# Design review: a nanobody against a GntR-type HTH protein

## The starting design and how it sits

The target is an HTH gntR-type domain-containing protein from Bacillota, and the sequence used may be a single domain of it. The binder is a 116-residue nanobody, numbered sequentially rather than by an antibody scheme. All structures and outcomes here are computed predictions; no binding has been measured.

Target: MFLIDVQSKTPIFEQLKKQILEFISIQVLSPNDKLPSVRSLASQLGVNPNTVAKAYQELETQGYIYTVKGKGCFISDNDTDAQIRLEKMKEFKDKVKEMKKYHIGKDGLYQTINEVYEEEYHD

Starting design: QLQLVESGGGLVQAGGSLRLSCTASGSTFLMGWFRQGPGKEREFVAYIRVERGVTYYADSVKGRFTISRDNAKNTLYLQMNSLKSEDTAVYYCAAWPSLEDVERVWGKGTRVTVSS

Computed backbone of the complex, before any changes:
């Protein structure tokens, strides 16, 4: 079910990780769904098992999947939309810290936010 | 065990439309369409998660093809619009009984020919 492009510049483990996250966000994958084993998925995709293991490890570290010893890997029982929003807010916070370094004031940021939301409100 | 029967293939002019069907004999988690053009490997076209109706498409068919399902008939559809000669292929229905099961079930295929 997962699709990889061996001709892409993007590493295969990154492609797999991104596709799993996309499937979670659009609800193709739902909380507590059991993922294929590392070995089975690696065989299906024709890739090294370590590539699949790396993708699963990173997803688990980030809280998107969990492992049950002797049972396998499962999609986390969390609000995926809430997790995505939290990650986007973290990225935004880092951008704001960068703007602070360049002495961009709060009023300038507020004005930008208002302009963006005003466009969506009228459209 | 699980069996898939495709239909709806045929000859159509470029710019035309076709609707493919696939009837499943049992329960599935995920269903989809693949295609194999002359001298090419089988390639992904579209998926649908059966319970949720959520869809996913290959970039080459986005906006032209629509995957859907009729739960009452246990039938998967692929509506193909704005067909191009490059869409000429044998189209295969695929199904996964469960997510953890990596072995998919294939149909026998239905041939689509798009003429200029």
């Amino acid at each position: 079910m997962f699709l990889i492009d061996v001709q892409s510049k993007t590493p295969i483990f990154e492609q797999l990780k991104k596709q799993i996250l996309e499937f979670i966000s659009i609800q193709v994958l739902s909380p507590n769904d059991k993922l294929p084993s590392v070995r089975s998925l690696a065989s299906q995709l024709g890739v090294n098992p370590n590539t699949v293991a790396k993708a699963y490890q990173e997803l688990e570290t980030q809280g998107y999947i969990y492992t049950v010893k002797g049972k396998g890997c499962f999609i986390s029982d969390n609000d995926t939309d809430a997790q995505i929003r939290l990650e986007k807010m973290k990225e935004f916070k880092d951008k704001v810290k960068e703007m602070k370094k360049y002495h961009i004031g709060k009023d300038g940021l507020y004005q930008t936010i208002n302009e963006v939301y005003e466009e969506e409100y009228h459209d | 065990q699980l069996q898939l029967v495709e239909s709806g293939g045929g000859l159509v002019q470029a710019g035309g439309s076709l609707r493919l069907s696939c009837t499943a004999s049992g329960s599935t988690f995920l269903m989809g369409w693949f295609r194999q053009g002359p001298g090419k490997e089988r390639e992904f076209v579209a998926y649908i998660r059966v319970e949720r109706g959520v869809t996913y498409y290959a970039d080459s068919v986005k906006g032209r093809f629509t995957i859907s399902r009729d739960n009452a008939k246990n039938t998967l559809y692929l509506q193909m619009n704005s067909l191009k000669s490059e869409d000429t292929a044998v189209y295969y229905c695929a199904a996964w009984p469960s997510l953890e099961d990596v072995e998919r079930v294939w149909g026998k295929g239905t041939r689509v020919t798009v003429s200029s």

The nanobody covers the target's N-terminus, parts of two helices and the loop between them. Binder L30, W96 and L99 gather around target M1, whose backbone hydrogen-bonds to binder Y47. Binder F44 rests against target L3, and binder Y56 lies across E22, F23 and I26 of one target helix.

Along the target loop, binder R49 hydrogen-bonds to S30 and the V28 backbone and forms a salt bridge with D33. Binder R52 also bonds to target S30, while binder E100 pairs with target K34. Beyond these, binder V102 meets target P36, S40 and Q44.

## Around target M1, D33 and K34

The L99F variant ranks worse than the starting design. In CDR3, the leucine fits among target M1, L29, D33 and K34. An aromatic ring may be too bulky for that space, but the variant cannot be placed reliably, so its contacts are unknown.

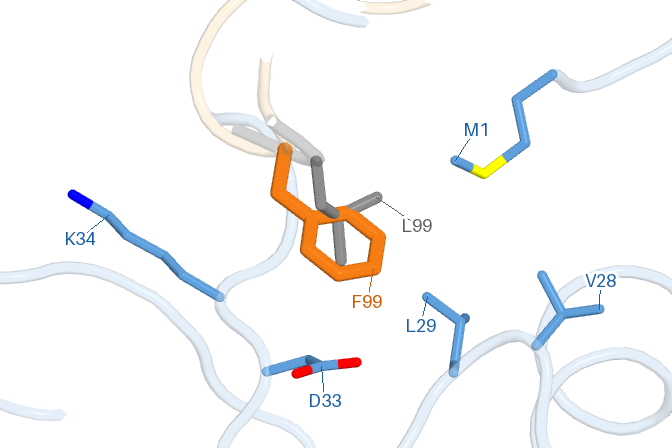
L99F beside target M1, V28, L29, D33 and K34, with the old side chain in gray, the new one in orange and target residues in blue. Dashes in these pictures mark polar contacts in a single prediction; the description keeps to bonds found in a majority of the models.

With Y47R, predicted affinity falls. The tyrosine hydrogen-bonds to the backbone of target M1, and no dependable pose emerges with arginine. Arginine can donate hydrogen bonds too, but a flexible, charged chain is probably a poor substitute for a flat ring beside this largely nonpolar patch.

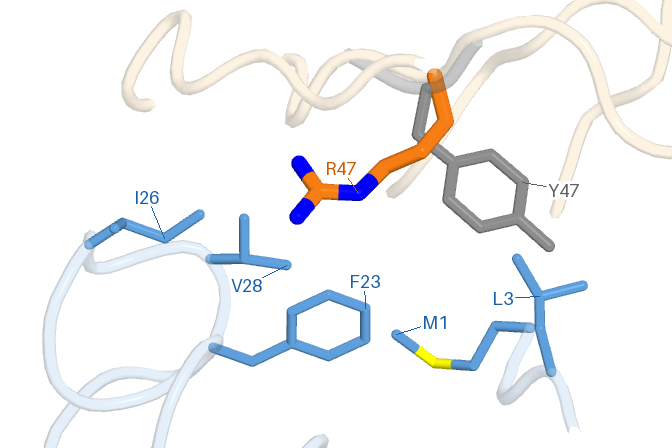
Y47R laid onto the earlier design's pose, with target M1, L3, F23, I26 and V28.

E100V scores about level with the starting design and is not kept. The glutamate lies against target K34 and forms a salt bridge that valine cannot make. The variant's placement is uncertain, though the result suggests that this charge pair adds little in the starting design.

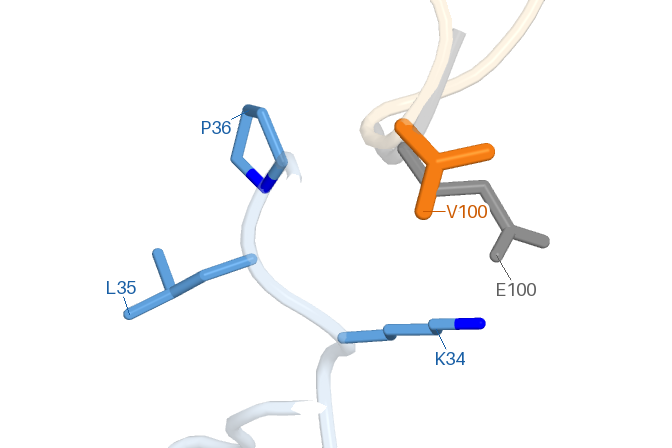
E100V with target K34, L35 and P36.

L99I is a predicted loss. Isoleucine matches leucine in size but branches next to the backbone, which may spoil the fit between target M1, L29, D33 and K34. The modelled complex is too uncertain to confirm this.

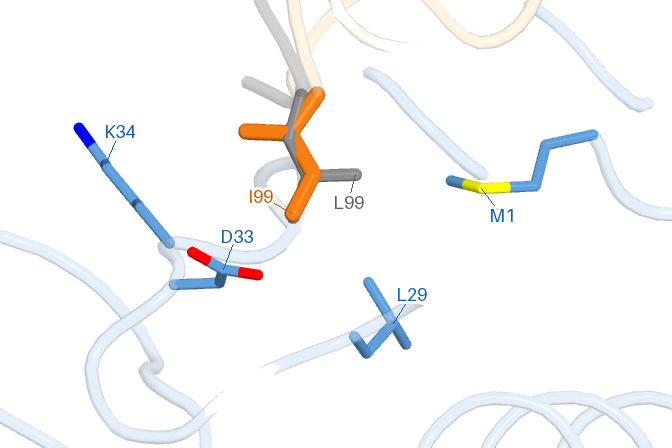
L99I near target M1, L29, D33 and K34.

L99P ranks better and becomes the working design. Of the leucine's target neighbours, proline keeps only D33. Elsewhere, binder F29 now touches target M1, and binder E100 gains a backbone-to-backbone hydrogen bond with target K34. Proline's compact ring restricts the backbone, so it may hold CDR3 in a shape that leucine, isoleucine and phenylalanine do not favor.

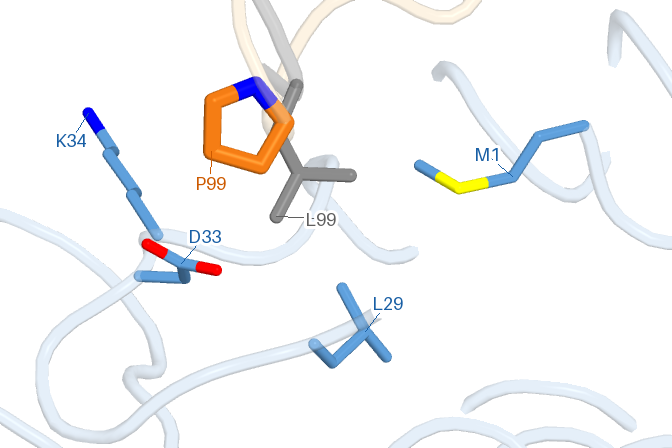
L99P near target M1, L29, D33 and K34.

Y47W scores far below the new working design. Here the tyrosine both bonds to the target M1 backbone and sits against target M1 and F23. Tryptophan is aromatic but larger and lacks the hydroxyl, and it yields no trustworthy pose. Taken with Y47R, this suggests that the site needs tyrosine's particular pairing of ring size and hydrogen-bond geometry.

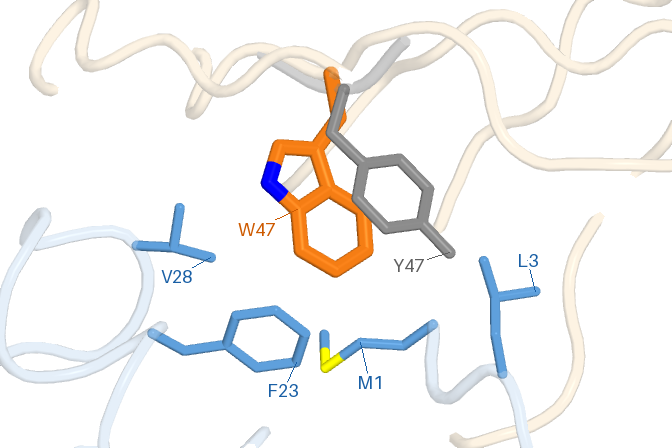
Y47W with target M1, L3, F23 and V28.

## CDR2 beside target Q27

The modelled interface improves with R52N, which is carried forward. The arginine's hydrogen bond to target S30 gives way to one from asparagine to the backbone of target Q27, while binder V54 loses touch with target I26. A short amide has less freedom to lose on binding than a long arginine, which may make the exchange favorable.

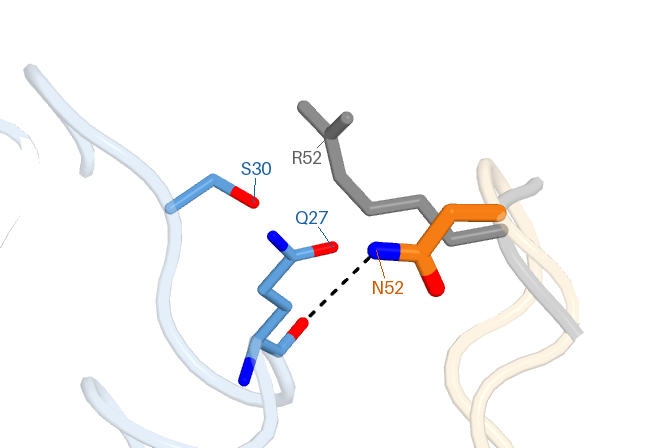
R52N with target Q27 and S30.

V54L brings a large predicted loss. The valine rests on target Q27, whereas the leucine variant has no well-defined position on the target. One plausible reading is that CDR2 lies too close to the surface here to admit a longer side chain.

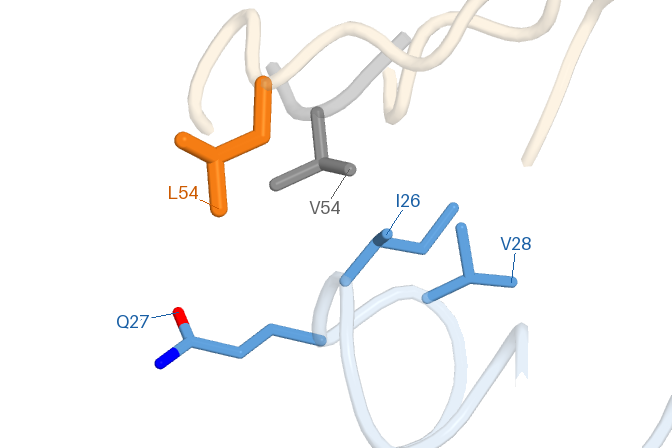
V54L beside target I26, Q27 and V28.

## CDR1 and CDR3 at the target's N-terminus

The L30W variant ranks far worse than the working design. Leucine is part of the nonpolar group around target M1. A much larger indole could crowd that group, although the prediction does not settle where the tryptophan goes.

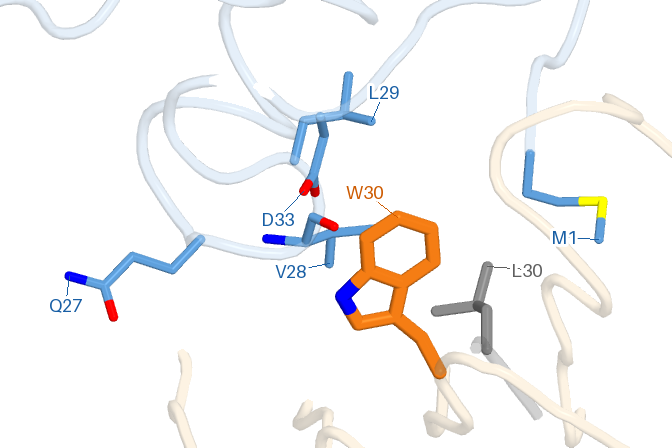
L30W with target M1, Q27, V28, L29 and D33.

Predicted affinity falls steeply with W96P. Tryptophan offers target M1 a broad aromatic face, a common partner for methionine. Proline removes that face and also constrains the CDR3 backbone. Without a credible pose, this variant alone cannot separate the two effects.

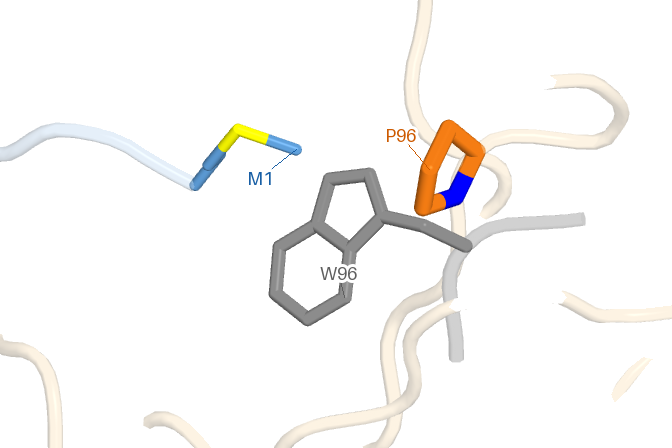
W96P beside target M1.

## CDR2 and CDR1 along the target loop

E51D scores above the working design and is retained. Neither glutamate nor aspartate makes a persistent contact with the target, but binder F34 now reaches target L3. The shorter side chain keeps the charge and may subtly alter how the nanobody sits; the contacts at position 51 do not explain the gain.

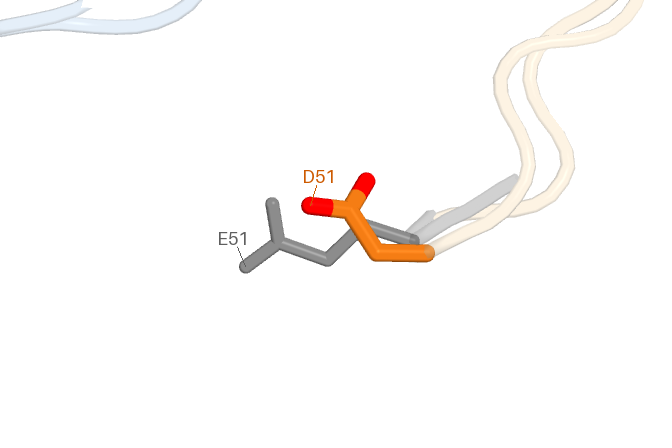
E51D, with no target residue close enough to be drawn.

With V54T, the modelled interface deteriorates. Threonine has nearly the shape of valine and lies against target Q27 just as valine does. The likely cost is a hydroxyl replacing a methyl without gaining a hydrogen bond to the target. Together with V54L, this points to a position that prefers to be both small and nonpolar.

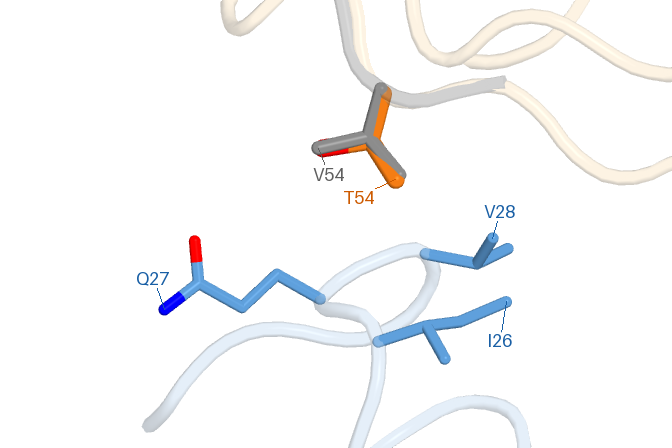
V54T beside target I26, Q27 and V28.

F29W ranks worse. Tryptophan keeps the phenylalanine's contact with target M1 and extends to target L29, but binder Y47 comes away from target L3. The larger ring seems to win its extra reach at the expense of the packing nearby.

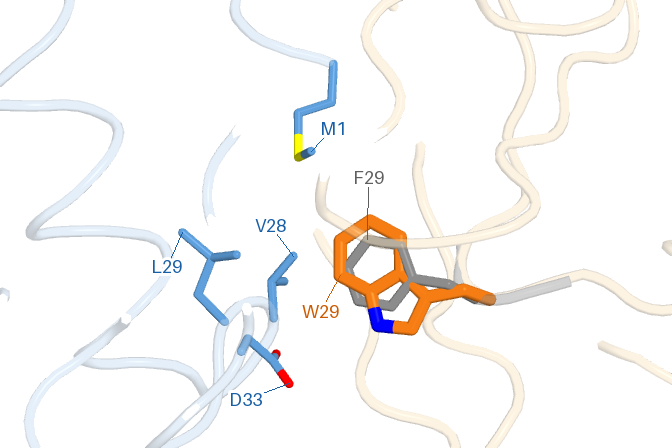
F29W with target M1, V28, L29 and D33.

## CDR3 from target D33 to Q44

R104P gives a predicted gain and joins the working design. The arginine only grazes target Q44, and proline has no lasting target contact. Its neighbours do change: binder E100 gains a salt bridge with target K34, and the backbone of binder V102 hydrogen-bonds to target Q44. As at position 99, proline may act by steadying the loop so that other residues meet their partners.

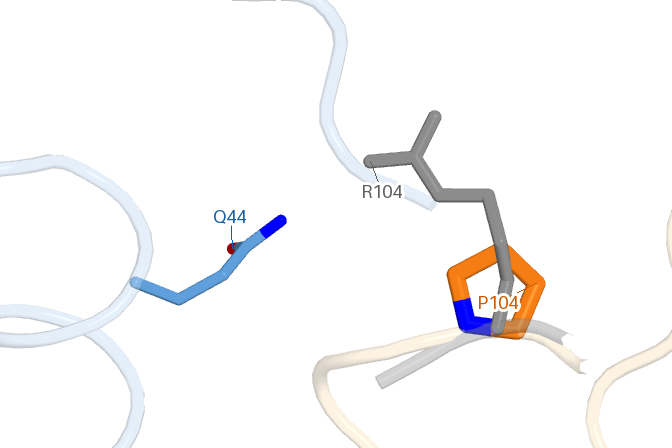
R104P near target Q44.

The reversion P99L scores below the working design, so proline stays. Leucine again reaches target M1 and L29 as well as D33. However, binder F29 loses target M1, and the backbone hydrogen bond between binder E100 and target K34 disappears. These are the interactions that arrived with L99P, which supports the idea that they matter more than the leucine's own packing.

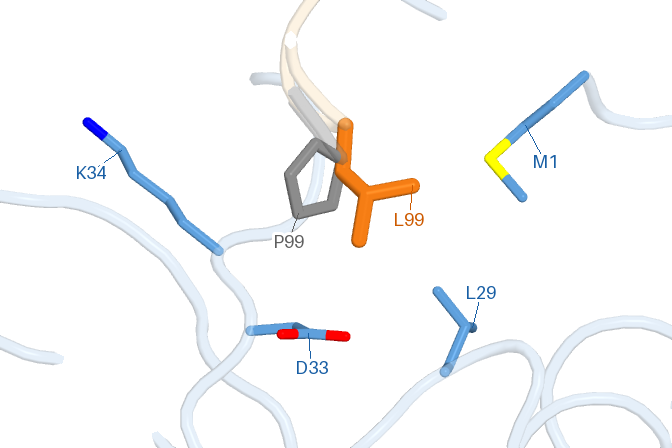
P99L near target M1, L29, D33 and K34.

## The centre of the site and its helical edge

The modelled interface deteriorates sharply with R49F. Arginine lies along target V28, hydrogen-bonds to its backbone and to target S30, and pairs with target D33. Phenylalanine offers only nonpolar contact with target F23 and V28.

The surroundings shift too. Binder N52 moves its hydrogen bond from the backbone of target Q27 to that of I26, and binder P99 picks up target L29, while binder F34 loses target L3 and binder Y47 loses target F23. The arginine's polar network probably helps keep the whole interface aligned.

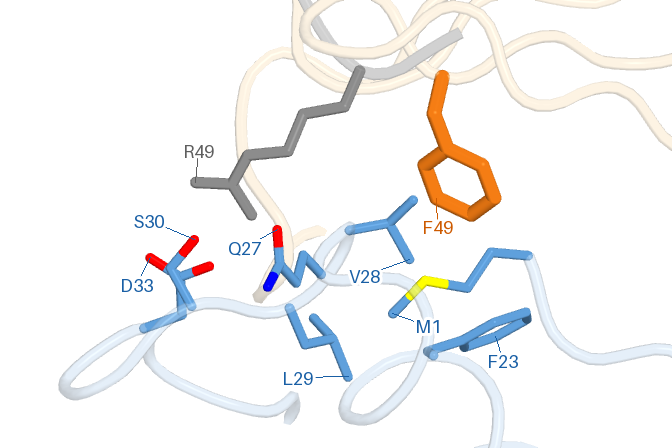
R49F with target M1, F23, Q27, V28, L29, S30 and D33.

W96G ranks far worse than the working design. Glycine has no side chain to set against target M1. Binder F29 and L30 also lose that methionine, and binder Y47 loses target L3. Since flexible glycine and rigid proline both do poorly here, the missing indole is the likeliest common cause.

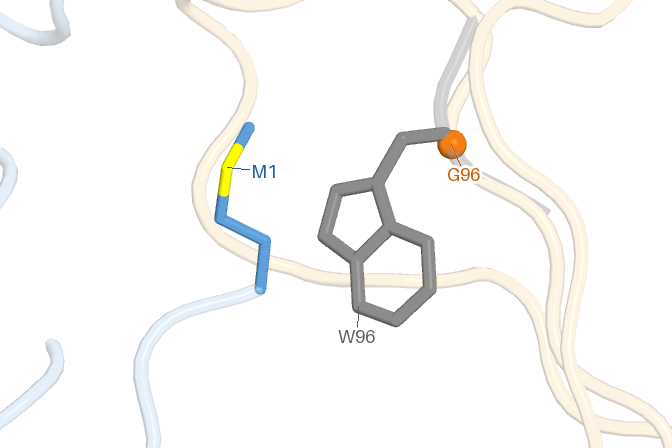
W96G beside target M1.

V102T leaves predicted affinity essentially unchanged, and valine is kept. Both residues sit against target P36, S40, L41 and Q44, and both make the backbone hydrogen bond to Q44. The same swap is a loss at position 54; here the partly polar surface may accommodate a hydroxyl more easily.

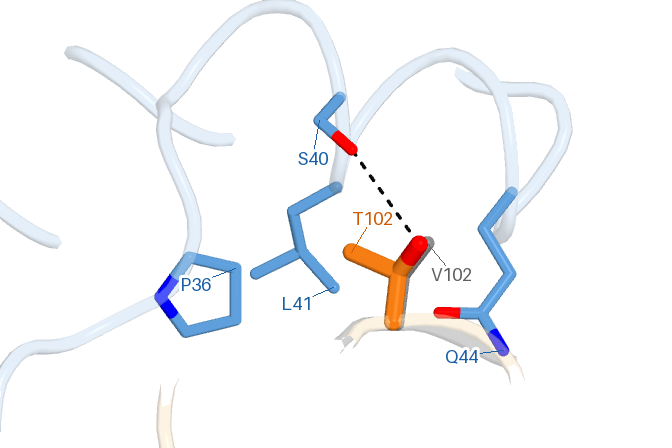
V102T with target P36, S40, L41 and Q44.

## The whole interface

The best design of the series carries E51D/R52N/L99P/R104P. It ranks far better than the starting design, and its interface is predicted with confidence.

Final design: QLQLVESGGGLVQAGGSLRLSCTASGSTFLMGWFRQGPGKEREFVAYIRVDNGVTYYADSVKGRFTISRDNAKNTLYLQMNSLKSEDTAVYYCAAWPSPEDVEPVWGKGTRVTVSS

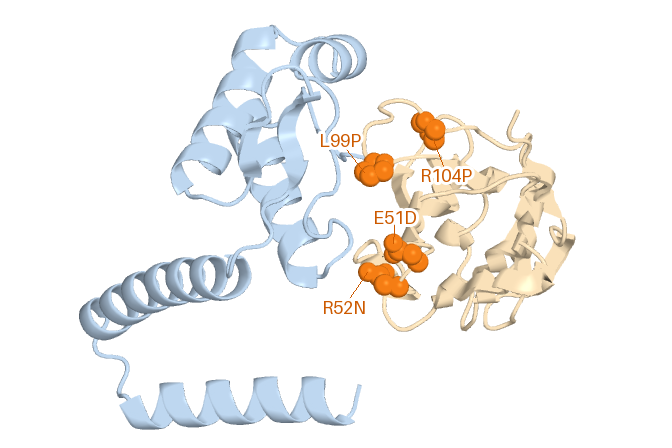
The final complex, with the target in pale blue, the binder in pale orange and the side chains that differ from the start as orange spheres.

The predictions favor a closely fitted nonpolar enclosure for target M1, built from binder F29, L30, Y47 and W96. Position 96 appears to need its large aromatic face, and position 47 both a ring and a hydroxyl. Extra bulk is best avoided, since tryptophan loses ground at 29 and much more at 30 and 47. Binder F34 and F44 cover target L3, and binder Y56 covers target E22, F23 and I26, but these positions are untested.

Along the target loop, the predictions favor arginine at binder position 49 to engage target V28, S30 and D33; a hydrophobic ring is no substitute. Beside target Q27, they prefer a short amide at binder position 52 and a small, nonpolar valine at 54. Aspartate is preferred to glutamate at 51, apparently indirectly.

In CDR3, they favor prolines at 99 and 104, which seem to present binder E100 to target K34 and binder V102 to the helix bearing Q44. Either valine or threonine serves at 102. Larger hydrophobic residues at 99 are best avoided, even when they touch more of the target.